User: The target is the bacterial protein ApaG. Its sequence: MNTSSLGDNIQIHIETAYLNEQSDPEAHRYVFSYHITITNHNSFPVQLISRRWVITDGNEQIQEVMGEGVVGEQPVIQPGESYSYTSGTVLPTEVGSMQGHYAMVSEALGEFIAPIPPFTLALPNALH

The starting binder is a nanobody: EVQLVESGGGLVQAGGSLRLSCVASGILAAFLNAAWYRQPPGNERDWVATISLSSTKYADSVKGRFTVSRDNAKNTLYLQMNSLEPEDTATYYCWDDTYDIWGQGTLVTVSS

This is the structural model for those sequences.
């Protein structure tokens, strides 16, 4: 069994928003939220252990973040079920992107990575 | 380069109140998901309260007595602690989810 295929059965859906009330464009602070839904299409439970983010701003500056869990949790996601959470980040620019991965574990097959595809963070009219 | 600094701890009589602050430094700080933890002397660090973009949550032992809040303009997280009990004696730490970073802690001692 190839453990890399375990990540192929983890579906990641992402919705983003610009948080105008928490932002301060005059100070070059643009706050975004992201709501992530993680669905386990494997036949066995998986547990989210950690995340890694690569955050790229509109000036192509990169920030990496690694941390245990998400929002203070390391959820166990049962077969066919989903786990959702909302978090966010601050960019110094009106546009940027995020990508990364979750490190996960299953008791049956051990540790594996679920890639997070790149997604855009942008103000509503930043891209015309 | 984001750093967290707690303050506001000290000695207080049982039944008293304290307000803790946690200031985040750095241009990109925002406390979007954040929490307070505490470590009683000789014990492990325990969760106290969480503030997220949409809600707050509290440990059962502090519900109704403690309130977590934030002021985004000041990049500051607060913990208002009322009706303090000797069992609340601990070093209190703030934590930021975005960067997975901790402050150095502020000591609260509640005397009977």
């Amino acid at each position: 069994m190839n453990t890399s295929s375990l990540g192929d059965n983890i579906q990641i859906h992402i919705e983003t928003a610009y948080l105008n009330e928490q932002s301060d464009p005059e100070a070059h602070r643009y706050v975004f939220s992201y709501h992530i839904t993680i669905t386990n299409h494997n036949s066995f439970p998986v547990q989210l252990i950690s995340r890694r983010w690569v955050i790229t701003d509109g000036n192509e500056q990169i920030q990496e973040v690694m941390g245990e869990g998400v929002v203070g949790e390391q959820p166990v996601i049962q077969p066919g079920e989903s786990y959702s959470y909302t978090s966010g980040t601050v960019l110094p620019t009106e546009v940027g992107s995020m990508q990364g991965h979750y490190a996960m574990v299953s008791e049956a097959l051990g540790e594996f990575i679920a890639p997070i595809p790149p997604f855009t963070l942008a103000l509503p009219n930043a891209l015309h | 380069e984001v750093q967290l600094v707690e303050s506001g701890g000290g000695l207080v009589q049982a039944g008293g109140s304290l307000r803790l602050s946690c200031v985040a430094s750095g241009i990109l700080a925002a406390f979007l998901n954040a929490a307070w933890y505490r470590q009683p002397p000789g014990n492990e660090r325990d969760w106290v309260a969480t503030i997220s973009l949409s809600s707050t949550k509290y440990a059962d032992s502090v519900k109704g007595r403690f309130t977590v809040s934030r002021d985004n303009a000041k990049n500051t997280l607060y913990l208002q602690m009322n009706s303090l009990e000797p069992e609340d004696t601990a070093t209190y730490y703030c934590w930021d989810d975005t960067y997975d970073i901790w402050g150095q802690g502020t000591l609260v001692t509640v005397s009977s």

Where is the site?

Expert: It lies mostly on ApaG's strands, including R51 and the stretch from T86 to V90, with loop residues such as V71 and P92 nearby. Numbering runs sequentially along each chain rather than by an antibody scheme. All structures and binding effects here are computed predictions, not laboratory measurements.

User: Binder L28, in CDR1, rests on target V90 and P92, while T98, in CDR3, hydrogen-bonds to target G88's backbone. Where does L28N/T98V land relative to the start?

Expert: Below it in predicted binding, so the start remains the baseline. N28 only grazes the target, and V98 instead bonds to target R51 through its backbone. Either mutation could be responsible.

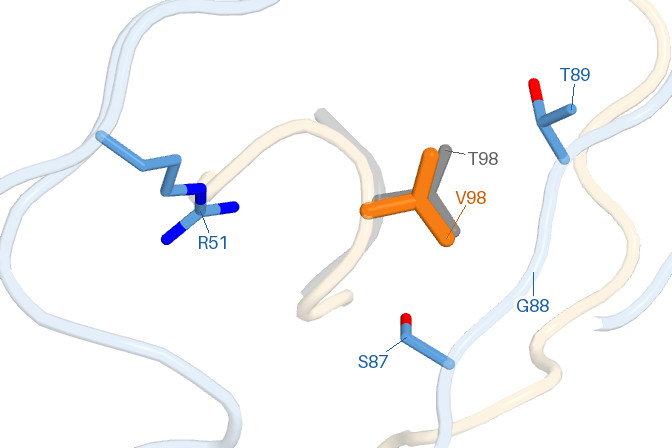
T98V near target R51, G88 and T89, with the old side chain gray, the new one orange and target residues blue. Throughout, dashed lines are the polar contacts of just the one model drawn; some don't hold up in repeat predictions, and the text doesn't count them.

User: True or false: T98V alone, replacing that hydrogen-bonding threonine, weakens binding.

Expert: True, it is predicted to bind more weakly. Valine lacks the hydroxyl and only brushes target V65 and G88, apparently too little compensation in this design.

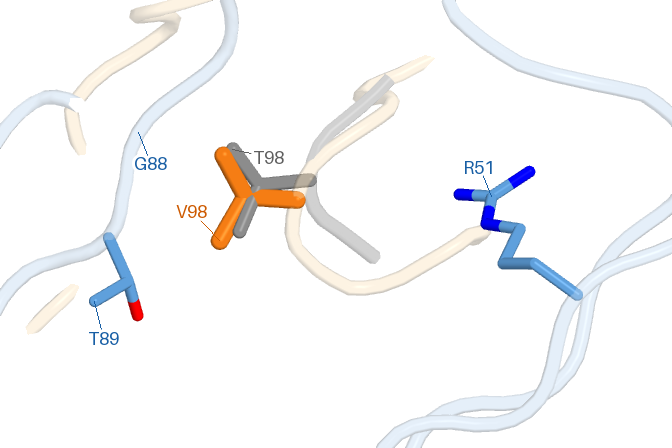
T98V beside target R51, G88 and T89.

User: In CDR3, D100 touches target G67 and hydrogen-bonds to E68's backbone. Does D100G make the binder stickier?

Expert: No, about equally sticky in the prediction, and the baseline stands. Glycine gives up those contacts, suggesting they contribute little overall.

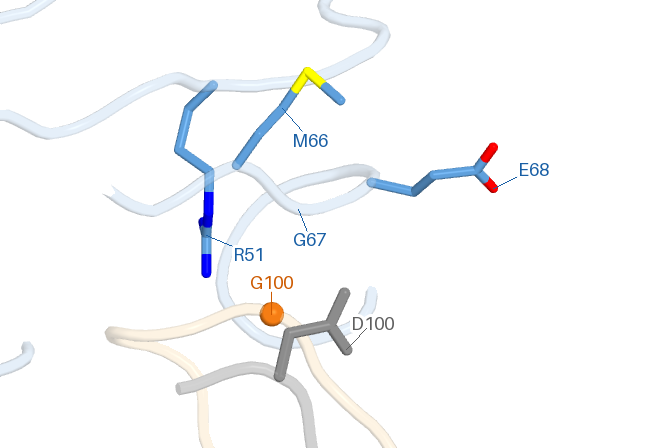
D100G beside target R51, G67 and E68.

User: Also in CDR3, D97 forms a salt bridge with target R51 and hydrogen bonds with R51, V71 and S87. Could D97W boost binding?

Expert: No, predicted binding falls sharply, and no reliable pose emerges. Tryptophan is bulky and uncharged, so it probably cannot replace aspartate against the arginine.

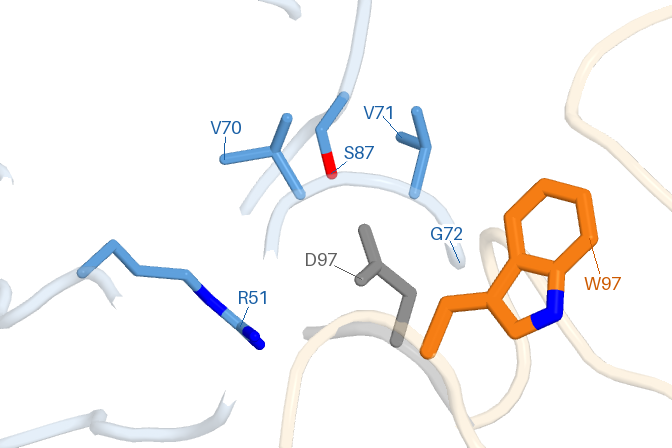
D97W among target R51, V71 and S87.

User: In CDR1, A30 grazes target R29 and V90. In CDR3, T98 bonds to target G88, and Y99 lies against target Q63 and V65. Where does A30L/T98V/Y99R land?

Expert: Above the baseline in predicted binding, and it takes over. L30 settles on target V90, V98 and R99 touch only lightly, and binder K57 gains a salt bridge to target E73. Since T98V alone hurts, the gain presumably involves the other mutations, though neither is isolated.

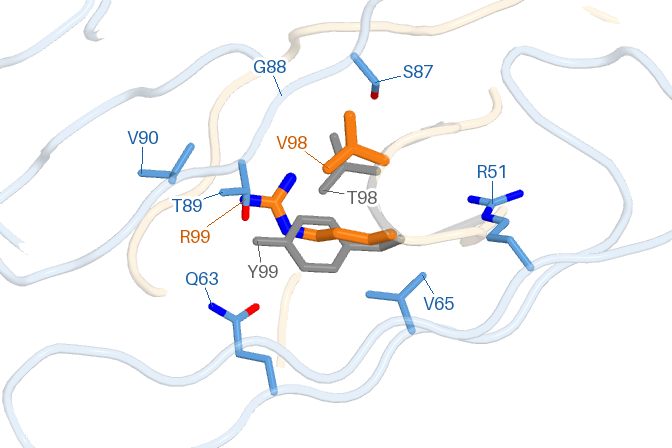
T98V and Y99R near target V65, G88 and V90.

User: L32, in CDR1, sits against target V31, G88 and T89. True or false: L32V weakens binding.

Expert: True, predicted binding is much weaker. Valine keeps only the contact with target G88, and is probably too short to span this patch.

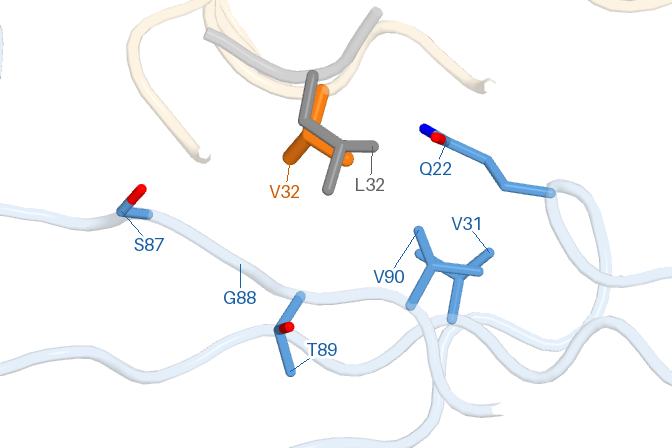
L32V near target V31, G88 and T89.

User: N33, in CDR1, hydrogen-bonds to target T86 and S87, and L53, in CDR2, touches that same serine. Does N33L/L53H make the binder stickier?

Expert: No, it is predicted to be far less sticky. With no dependable pose, contacts cannot show which mutation is at fault.

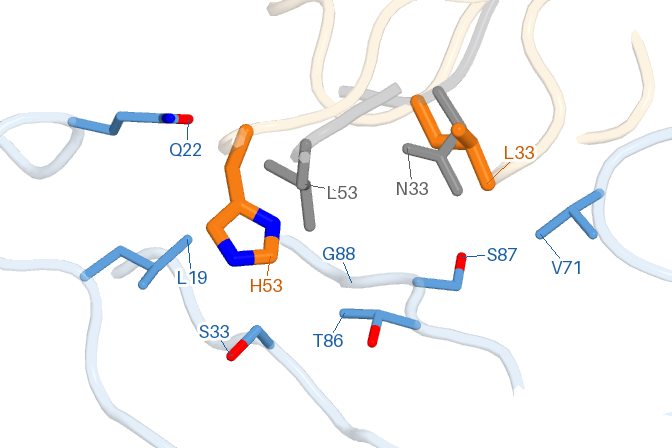
N33L and L53H near target L19, T86 and S87.

User: Could N33V/L53F, at those same positions by target T86 and S87, boost binding?

Expert: Yes, it is predicted to, and it becomes the baseline. V33 nestles against target V71 and S87, while F53 covers target L19, S33, T86 and S87. Binder W95 also reaches target V71. Added nonpolar packing plausibly outweighs the lost hydrogen bonds, though the credit belongs to the pair.

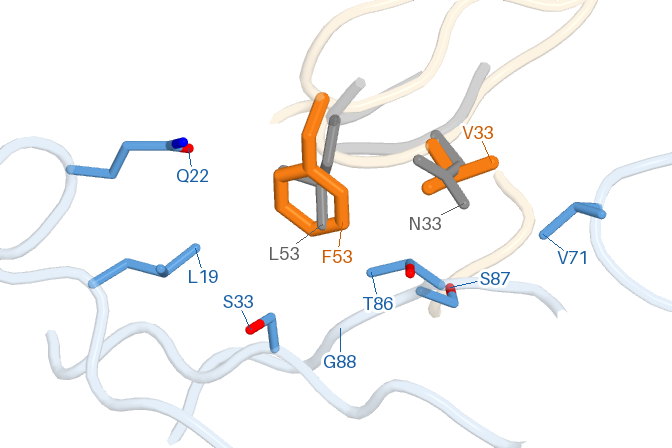
N33V and L53F near target L19, V71, T86 and S87.

User: Binder L28 now contacts target R29, V90 and P92. Where does L28N alone land?

Expert: Below the baseline in predicted binding. Asparagine still meets target R29 and V90 but loses P92. A polar amide likely suits this greasy spot less well than leucine.

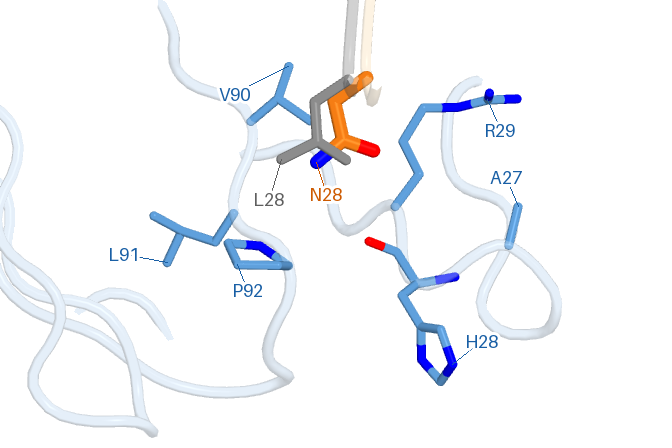
L28N near target R29, V90 and P92.

User: Binder V33 rests on target V71 and S87, V98 lies on target G88 and T89, and R99 skims target V65 and V90. True or false: V33H/V98N/R99N weakens binding.

Expert: True, it is predicted to be far weaker, with no trustworthy pose. Replacing nonpolar valines with polar residues may spoil the packing, but the mutations cannot be separated here.

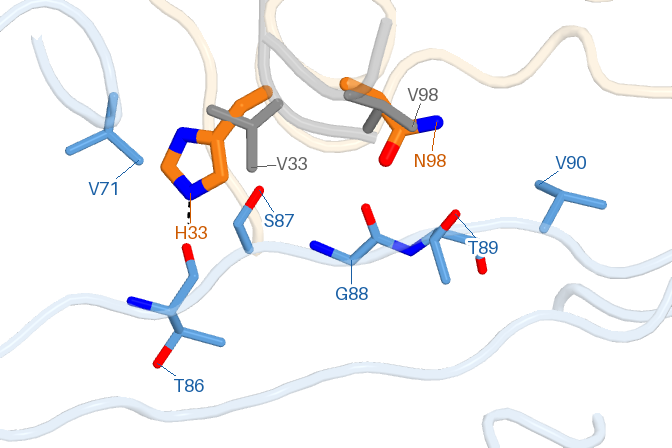
V33H and V98N near target V71, S87, G88 and T89.

User: Binder D100 now has a salt bridge to target R51 and touches M66 and G67. Does D100G make this baseline stickier?

Expert: Yes, stickier by prediction, and it is carried forward. Glycine hardly touches the target, while binder W95 shifts from target V71 and G72 to G67. The contacts don't clearly explain the gain. The same mutation is neutral in the starting design, so its surroundings seem to matter.

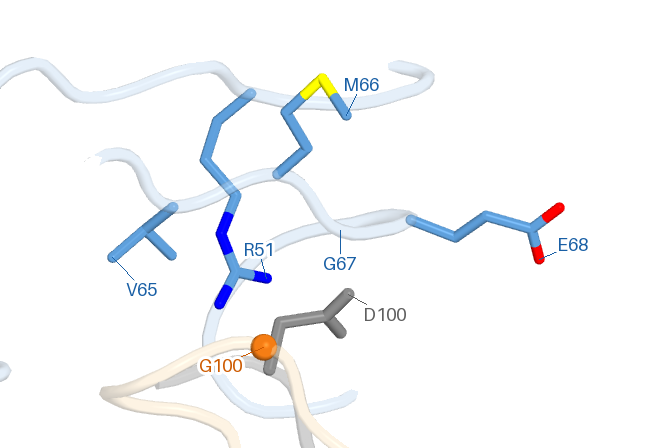
D100G beside target R51, M66 and G67.

User: Binder L28 contacts target R29, V90 and P92, L30 touches target V90, and D97 pairs with target R51. Could L28V/L30M/D97S boost binding?

Expert: No, predicted binding drops steeply. M30 gains contacts, but V28 keeps only target V90, and S97 retains hydrogen bonds without the salt bridge. Lost charge and reach may both contribute.

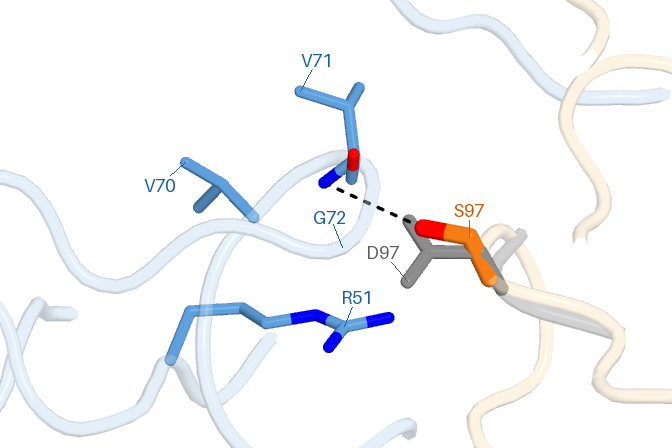
D97S near target R51 and V71.

User: Binder F53 lies across target L19, T86 and S87. Where does F53H land?

Expert: Below the baseline in predicted binding. Histidine leaves those contacts and just grazes target Q22. Its smaller, more polar ring probably covers this surface poorly.

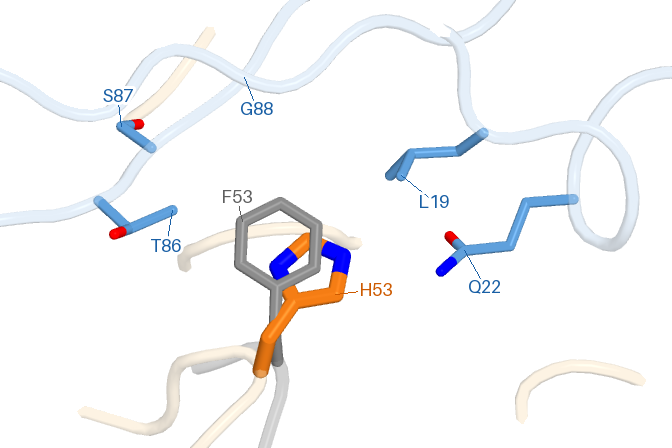
F53H near target L19, Q22, T86 and S87.

User: Binder L28 lies by target V90 and P92, L32 spans target V31 and G88 to V90, and F53 covers target L19, T86 and S87. True or false: L28G/L32F/F53L weakens binding.

Expert: True, the predicted loss is large. G28 and L53 make almost no contact, and F32 shifts toward target L19 and S33, leaving V31, T89 and V90. The larger ring apparently cannot make up for the packing lost across these positions.

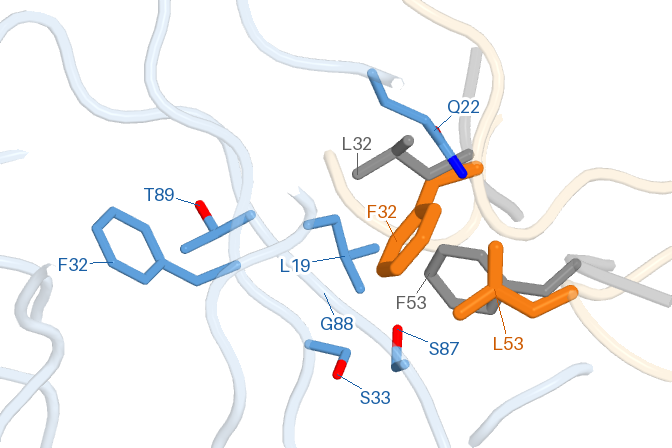
L32F and F53L near target L19, S33, S87 and G88.

User: Binder L32 occupies that patch by target V31, D97 pairs with target R51, and G100 hardly touches anything. Does L32M/D97Y/G100T make the binder stickier?

Expert: No, far less sticky in the prediction. M32 keeps most of leucine's contacts and T100 remains peripheral. Y97 leans on target V71 and G72 but forms no salt bridge. That loss is the likeliest cause, since every replacement of D97 accompanies a large drop.

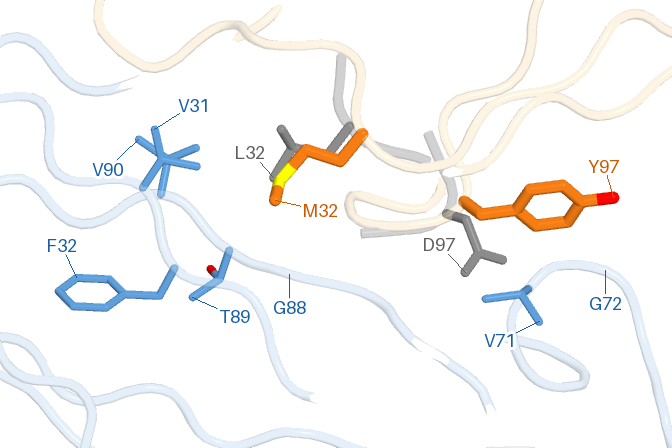
L32M and D97Y near target V31, V71, G72 and T89.

User: Binder V33 sits against target V71 and S87. Could V33H alone boost binding?

Expert: No, it is predicted to reduce binding greatly. Histidine keeps target V71 but loses S87, and binder W95 leaves target G67. Space is probably tight: asparagine and valine are accommodated, whereas designs with leucine or histidine here fare badly.

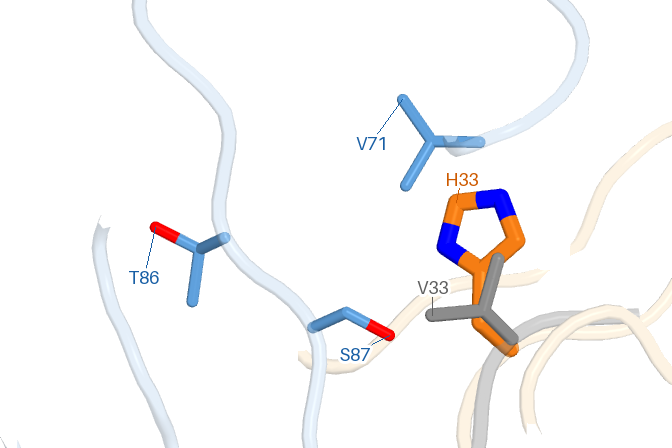
V33H near target V71, T86 and S87.

User: Which design is best overall?

Expert: The one carrying A30L/N33V/L53F/T98V/Y99R/D100G, which has a confidently modelled interface and is predicted to bind far better than the start. Its sequence: EVQLVESGGGLVQAGGSLRLSCVASGILALFLVAAWYRQPPGNERDWVATISFSSTKYADSVKGRFTVSRDNAKNTLYLQMNSLEPEDTATYYCWDDVRGIWGQGTLVTVSS

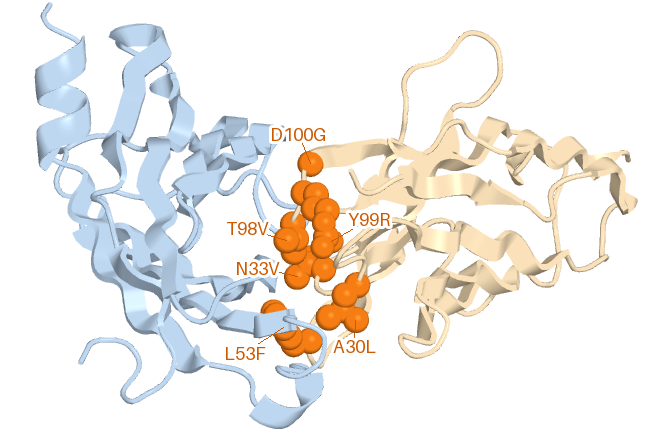
The final complex, with the target pale blue, the binder pale orange and side chains that differ from the start as orange spheres.

User: What does this target want from a binder?

Expert: The predictions favor nonpolar packing along its strands, anchored by aspartate at binder position 97 against target R51. In CDR1, they favor leucine at 28 over target V90 and P92, leucine at 32 reaching target V31 and T89, and a compact residue such as valine at 33 by target V71 and S87. In CDR2, phenylalanine at 53 suits target L19, T86 and S87.

Binder L30, K57, W95 and V98 add contacts, though none is shown to help by itself, and the benefit of glycine at 100 depends on context. The predictions argue against replacing D97, shortening L32, putting asparagine at 28, or placing histidine at 33 or 53.